Mutating an antibody Fv against dihydrofolate reductase

Target, a dihydrofolate reductase from Verrucomicrobiota: MLTNEPSDVAAEAAVRPADGQVPNPDRLHWKAVAAVSLNRVIGRHNQIPWYLPEDFRWFKQLTNGGTLVMGRRTFESIGRVLPGRQTVVLSRAGFSHPSAMVARSLDEVAQMSLPEPVFICGGAEIYRIALPRCAELYLTRVKRIIRDGDAFFPPFEDDFELVETLRDEEQFAILHYRNRRLGTGAPPTA

Starting Fv: VH: QVHLQQSGAELLRPGTSVKMSCKASGYTFTGHYMGWTKQRPGHGLEWIGDINPGDGYSNYNEKFKGKATLTADKSSSTAYMQFSSLTSEDSAIYYCARMEWVDFGSRVMDYWGQGTSVTVSS VL: DIILTQDELSNPVTSGESVSISCRSSKSLTDSDGTTLLNWFLQRPGQSPQLLIYLASNRASGVSDRFSGSGSGTDFTLEISRVKAEDVGVYYCQQSYTIKWTFGGGTKLEIK

Backbone model:
Amino acid sequence: MLTNEPSDVAAEAAVRPADGQVPNPDRLHWKAVAAVSLNRVIGRHNQIPWYLPEDFRWFKQLTNGGTLVMGRRTFESIGRVLPGRQTVVLSRAGFSHPSAMVARSLDEVAQMSLPEPVFICGGAEIYRIALPRCAELYLTRVKRIIRDGDAFFPPFEDDFELVETLRDEEQFAILHYRNRRLGTGAPPTA
Amino acid sequence: QVHLQQSGAELLRPGTSVKMSCKASGYTFTGHYMGWTKQRPGHGLEWIGDINPGDGYSNYNEKFKGKATLTADKSSSTAYMQFSSLTSEDSAIYYCARMEWVDFGSRVMDYWGQGTSVTVSS
Amino acid sequence: DIILTQDELSNPVTSGESVSISCRSSKSLTDSDGTTLLNWFLQRPGQSPQLLIYLASNRASGVSDRFSGSGSGTDFTLEISRVKAEDVGVYYCQQSYTIKWTFGGGTKLEIK
């Protein structure tokens, strides 16, 4: 998750449902997955500022069989379509790739027939607009403070409840959160 | 042409320190991590750690934390490794190697320097 | 720590023959999408290590197609066909599955 490209994010939809309304469950069974430093850095100079092979392997294990949704610069930093899952790149401008789908907005993603679960994978602007629609968050807390970070994971703790610590290692922990306002992870209807 | 030129052989006394260098050419120095390995006769190869030359972020093998210090000078395209409190166990050939991403989440040491021989005599 | 074990070759190899070099890991090096985080290096006499194979089976740039790697999980093989004098040296496997990279003890190839 190396990039933050607001210019690649589709036009903003309404930020929040009206009071007392539950957003459509078919749009809300997305899951977010991120690796985040103690000071919420996810990137520096378009690169991941750490090397954690166990986290990369966790990411692959978690997302296998599903769909990855990410911004263009995040896709380019990964360098290819990862096998065993569908990839959707969010871009408002002329991006194409022979092995990835393209969507101009999260609303377009919500209308696609995609293998479940659907994972939101960054960058920073995409997390900011997508987290309210995610039922779950899988967060790797990298146990470092990163100086000079320029891409950050948005504040989330008011909206997400920690439900399980999946791993806790010297250099990182893997944490599972649930959205306080959304139902548990029943799959979206295609 | 990727080339890593390491500093010359060192003969040192126990308890002292040594700082060895690795000068890179033929690629963008700050675009790749620089890794370091130790090779002793009869003990094979050991990974010491690596450094991002752009910002100095480093990873260390726990065995070498406090022993090795990795630094880099962007203006001279040179990576450095300093060893402290030398003992005879530190007598070895030390290599720098460029680290390249070969897949998501995977790096390898693809180009190696010629090595720096360090001898610690008691 | 992940321990990589390499056996010795029992005899020097005749030039032109094929040879297999094995590496065994104390833990699986294969992740959920089949990517296997094992690499092979050759160190010729008096030289620094040279990357031969990465991710179990991919040849590094400029490496002869006489070298091929295979295996997954805990068992890995480097095959060298039509062995030449230039292939003499020590072959190391190396894992990048964990943060602490480790190497096998090496397998020496000699030609009689």

The site combines a helical face of the target (Phe56, Arg57, Phe59, Lys60) and nearby Ile78 with loops bearing Arg44, Pro49, Tyr51, Arg80 and Arg144. Binder residues are always marked heavy or light, and unmarked residues are the target's. Numbering is sequential along each chain rather than by an antibody scheme. All structures are modelled, and every outcome is a prediction drawn from them, not a measurement. Each step mutates the baseline, the best design so far.

The first step, light S96L/W101I, changes CDR-L3, where light Ser96 grazes Tyr51 and Pro53 and light Trp101 rests against Tyr51. The predicted loss is large. The model cannot place the variant reliably, so lost aromatic packing and crowding by the leucine are only possible explanations.

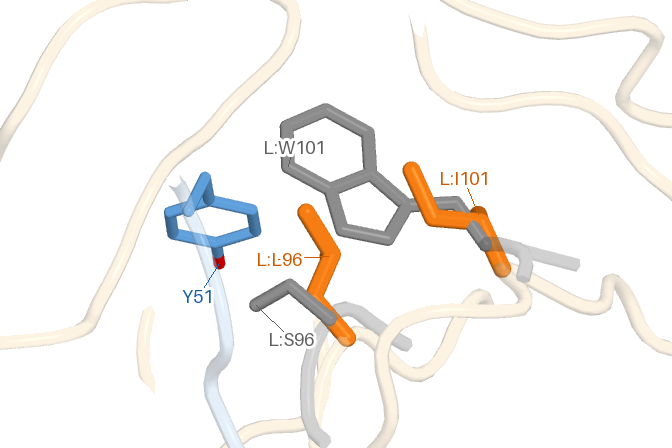
Light S96L/W101I near Tyr51, with old side chains in gray, new ones in orange and target residues in blue, as in all close-ups. These views use one predicted model apiece and draw its polar contacts as dashes; the description keeps to bonds found in a majority of the models.

Heavy Y33F removes the hydroxyl from a CDR-H1 ring that only brushes Ile48, Pro49 and Trp50. The modelled interface improves, and this becomes the baseline. The phenylalanine packs against Pro49, Trp50 and Tyr51, while CDR-H2 gains hydrogen bonds to Arg44, Pro49 and Arg144, though heavy Asp55 loses its salt bridge to Arg44. The less polar ring probably settles more easily against this loop.

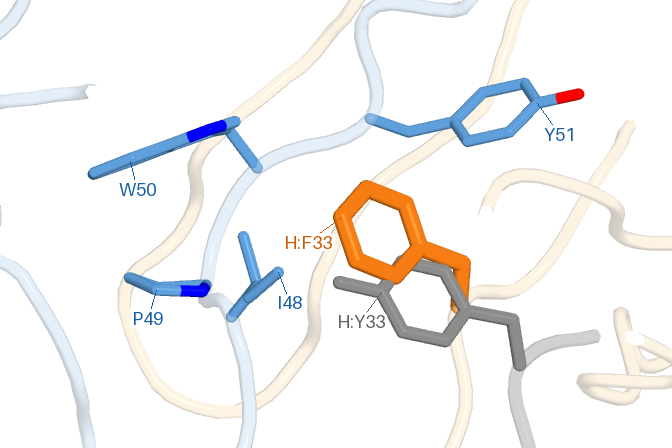
Heavy Y33F beside Ile48, Pro49, Trp50 and Tyr51.

Heavy R107Y with light Y97H alters both CDR3 loops. Heavy Arg107 lies against Tyr51, and light Tyr97 packs on Arg57 and hydrogen-bonds to it through both backbone and side chain. The pair is expected to hurt badly. No dependable pose emerges, leaving the cause unresolved.

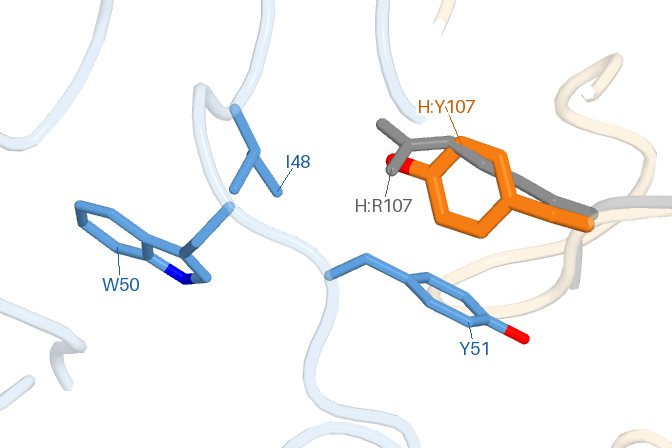
Heavy R107Y, laid onto the earlier design's pose, with Ile48, Trp50 and Tyr51.

The next step combines heavy N59S, at a CDR-H2 position skirting Tyr51, Arg144 and Gln171, with light Y97W at the Arg57 contact. The prediction is essentially unchanged, and the baseline stays. The serine remains peripheral, while the tryptophan keeps the packing and backbone hydrogen bond, suggesting that another large ring can serve.

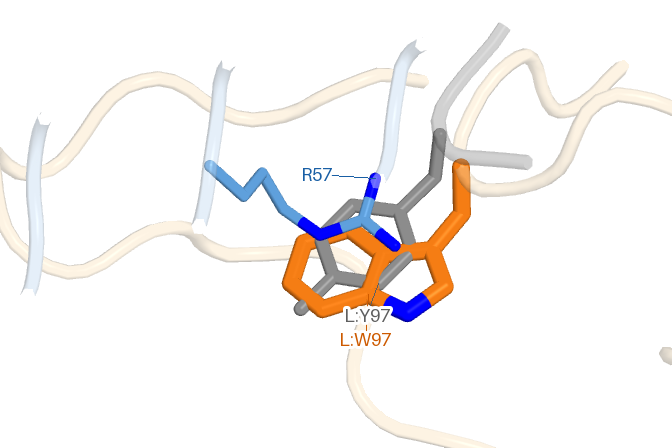
Light Y97W next to Arg57.

Heavy G54S adds a side chain to a CDR-H2 glycine whose backbone hydrogen-bonds to Arg44. The modelled interface holds level, so the serine is not kept. That bond disappears, but heavy Asp55 regains its salt bridge to Arg44, which may compensate.

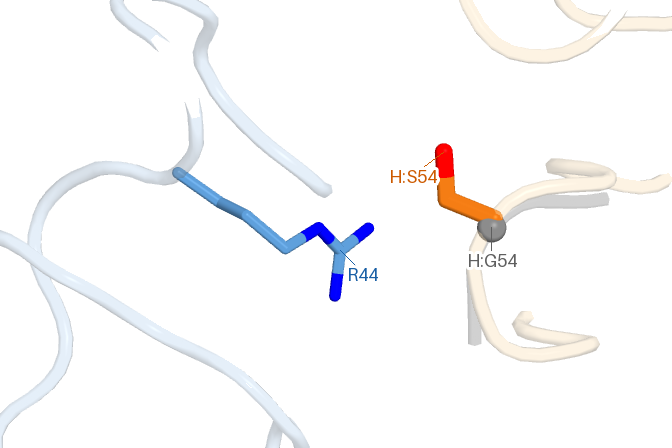
Heavy G54S next to Arg44.

Heavy G105Y with light Y97R enlarges a CDR-H3 glycine that scarcely reaches Tyr51 and Phe56, and replaces the ring lying on Arg57. The modelled interface deteriorates sharply. Heavy Tyr105 gains packing on Ile48, Phe56 and Phe59, but light Arg97 puts positive charge beside Arg57. Repulsion is a plausible cause, as is strain from replacing a flexible glycine.

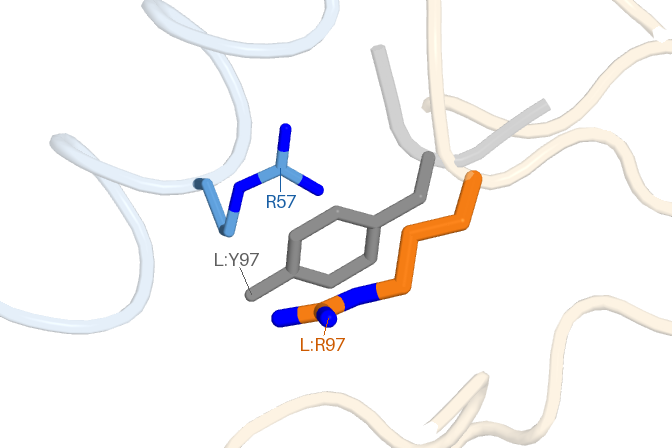
Light Y97R beside Arg57.

Light Y97F, made alone, removes just the hydroxyl that bonds to Arg57. It is predicted to be neutral and is not adopted. Packing and the backbone hydrogen bond persist, so the hydroxyl appears dispensable.

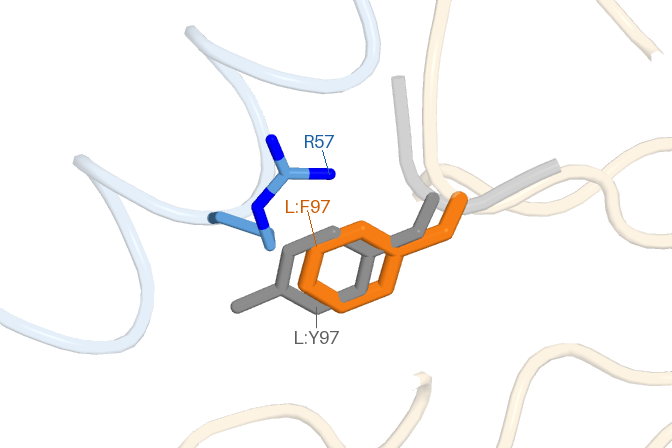
Light Y97F with Arg57.

Light D33F replaces a CDR-L1 aspartate that packs against Lys60 and Pro83 and forms a salt bridge with Lys60. A large predicted loss follows. The model finds no convincing placement, probably because a bulky, uncharged ring is a poor substitute for a carboxylate amid Lys60, Arg80 and Arg85.

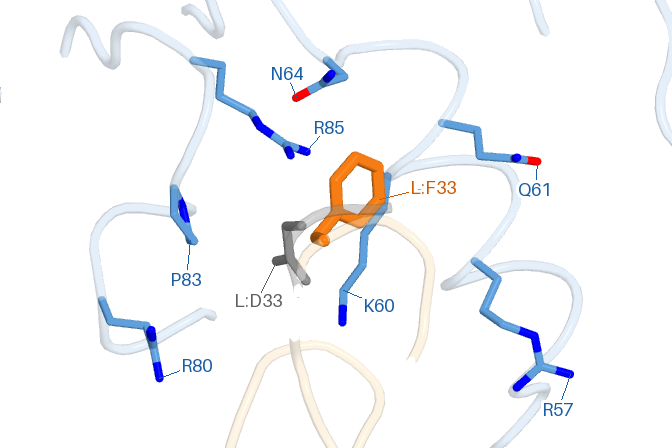
Light D33F among Lys60, Arg80, Pro83 and Arg85.

Heavy N52D with light S32I changes a CDR-H2 asparagine bonded to the Pro49 backbone and a CDR-L1 serine resting on Gln61. The result is a predicted gain and a new baseline. Heavy Asp52 forms salt bridges with Arg44 and Arg144, heavy Asp55 also engages Arg144, and light Ile32 packs on Lys60 and Asn64. Charge pairing and added packing could both contribute, apparently outweighing the loss of heavy Phe33's contacts with Trp50 and Tyr51.

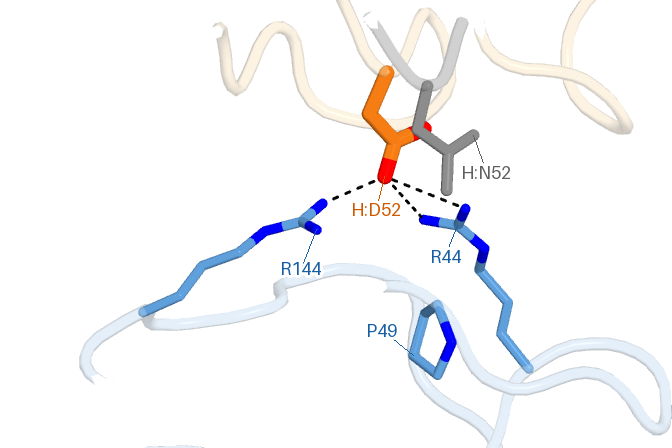
Heavy N52D with Arg44, Pro49 and Arg144.

In heavy D55N/R107F, the original aspartate pairs with Arg144 but sits near the like-charged Asp148, and the arginine contacts Tyr51. This step is expected to hurt substantially. Heavy Asn55 hydrogen-bonds to Asp148 and heavy Phe107 still packs on Tyr51, but Arg144 loses its salt bridges to both heavy 52 and heavy 55. Those bridges may be worth more than relief of the repulsion, although the new ring could also be responsible.

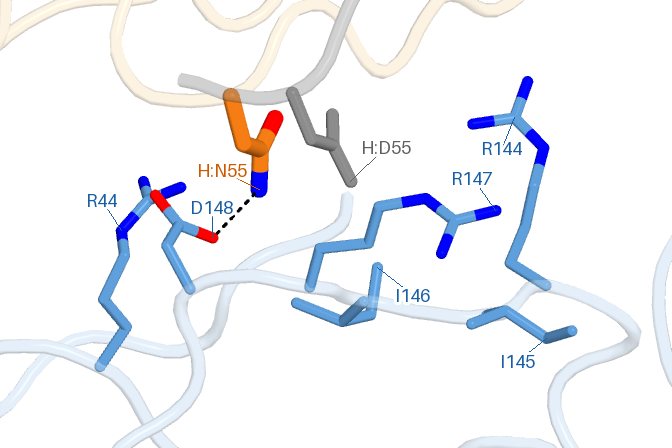
Heavy D55N near Arg44, Arg144 and Asp148.

Heavy Y57Q with light Y97D replaces tyrosines that lie against Arg144 and Arg57, respectively. The modelled interface deteriorates. Heavy Gln57 hydrogen-bonds to Arg144 and the Ile145 backbone, and light Asp97 forms a salt bridge with Arg57 but no longer packs on it. The new polar bonds, which must compete with water, perhaps do not replace the rings' broad contact with the arginines.

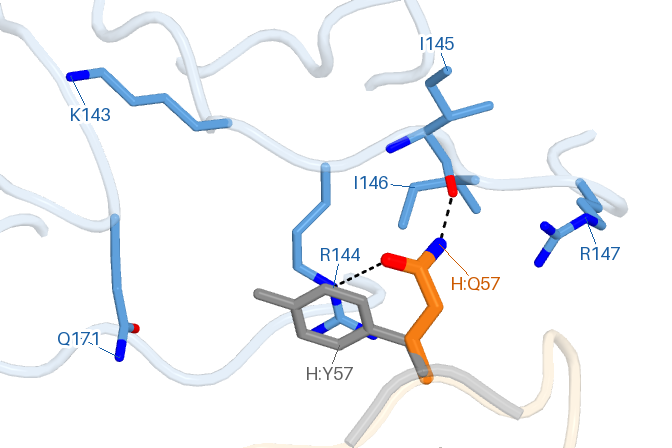
Heavy Y57Q beside Arg144 and Ile145.

Heavy D52Q/W101Q changes the aspartate bridging Arg44 and Arg144 and a CDR-H3 tryptophan lying on Tyr51 and Phe56. The pair brings a predicted loss. Heavy Gln52 offers only a hydrogen bond to Arg44, while heavy Gln101 shifts to Gln47, Ile48 and the Ser77 backbone. Lost charge pairing, lost aromatic packing or both are likely responsible.

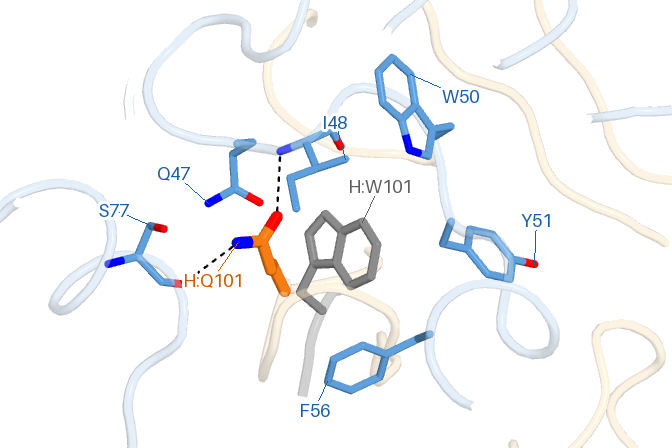
Heavy W101Q among Gln47, Ile48, Tyr51, Phe56 and Ser77.

Heavy G31R with light T35D alters both CDR1 loops, where the glycine just reaches Gln47 and the threonine makes slight contact with Lys60 and Arg80. This step is expected to help and becomes the baseline. Heavy Arg31 packs on His45, light Asp35 forms salt bridges with Lys60 and Arg80, and light Asp33 trades Arg80 for Arg85. Another acid plausibly suits this basic patch, though its share of the gain is not isolated.

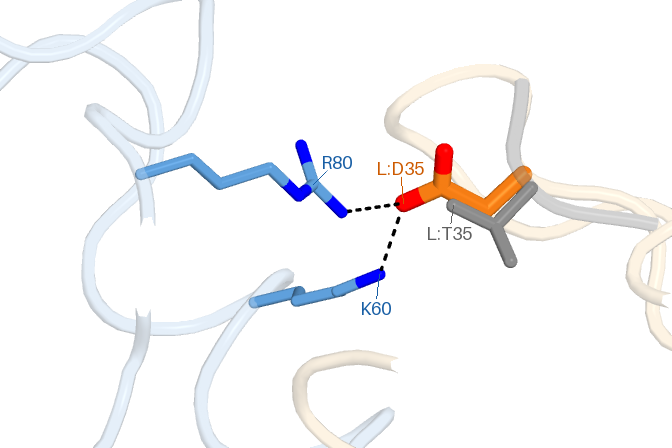
Light T35D with Lys60 and Arg80.

Heavy F104L with light D35H changes that new aspartate and a CDR-H3 ring nestled among Phe56, Phe59, Lys60, Ile78 and Leu82. The modelled interface deteriorates severely. Heavy Leu104 packs only on Phe56 and Leu82, and light His35 forms no salt bridge. An underfilled hydrophobic pocket and weaker charge pairing are both likely costs.

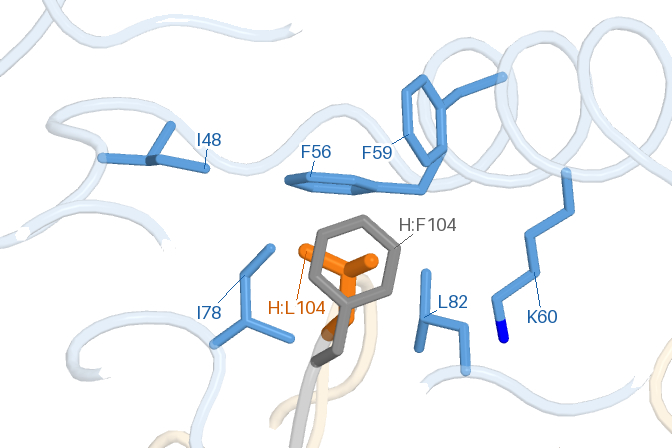
Heavy F104L among Phe56, Phe59, Lys60, Ile78 and Leu82.

Heavy D103S/R107I replaces CDR-H3 residues that pair with Arg80 and pack on Tyr51, respectively. The prediction barely moves, and the baseline stands. The salt bridge is lost, while the isoleucine keeps the Tyr51 contact. Neither charge seems essential, perhaps because light Asp35 also serves Arg80, though offsetting effects are possible.

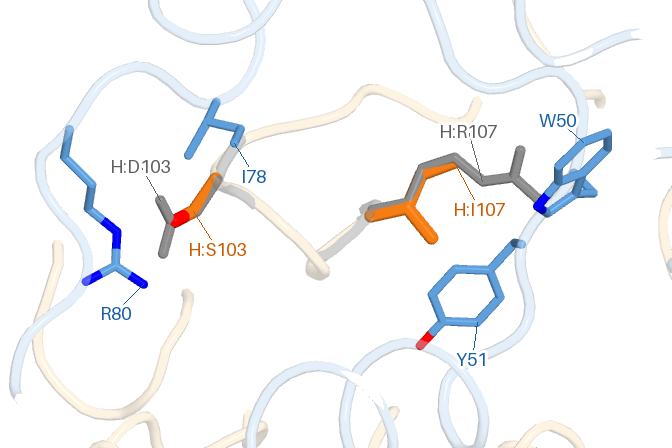
Heavy D103S/R107I near Tyr51 and Arg80.

The best design carries heavy G31R/Y33F/N52D and light S32I/T35D. It shows a large predicted gain over the start, with a confidently modelled interface.

Final Fv: VH: QVHLQQSGAELLRPGTSVKMSCKASGYTFTRHFMGWTKQRPGHGLEWIGDIDPGDGYSNYNEKFKGKATLTADKSSSTAYMQFSSLTSEDSAIYYCARMEWVDFGSRVMDYWGQGTSVTVSS VL: DIILTQDELSNPVTSGESVSISCRSSKSLTDIDGDTLLNWFLQRPGQSPQLLIYLASNRASGVSDRFSGSGSGTDFTLEISRVKAEDVGVYYCQQSYTIKWTFGGGTKLEIK

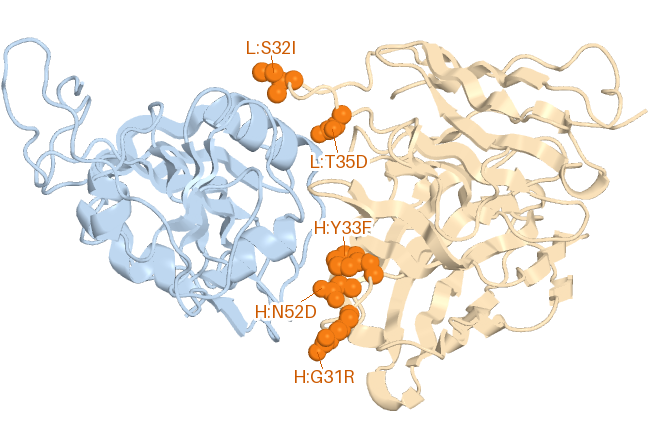
The final complex, with the target in pale blue, the binder in pale orange and side chains that differ from the start as orange spheres.

Against this target, the predictions favor an aromatic core flanked by acids, although paired mutations leave many individual contributions uncertain. The core comprises heavy Phe104 in the hydrophobic pocket, heavy and light Trp101 on Tyr51, and phenylalanine rather than tyrosine at heavy 33 beside Pro49. Aspartates at heavy 52 and 55 suit the Arg44 and Arg144 patch, and those at light 31, 33 and 35 suit the patch of Lys60, Arg80 and Arg85. Large rings are favored against arginines, with tyrosine at heavy 57 and tyrosine, phenylalanine or tryptophan at light 97. Heavy Arg31 and light Ile32 add packing at the edges, while heavy 54, 59 and 103 appear to tolerate serine.

The predictions argue against a bulky hydrophobe at light 33 and, less directly, against removing the other flanking acids, shrinking the core aromatics, or placing histidine or a charge at light 97. Rings at heavy 105 or 107 occur only in variants with large predicted losses and also warrant caution.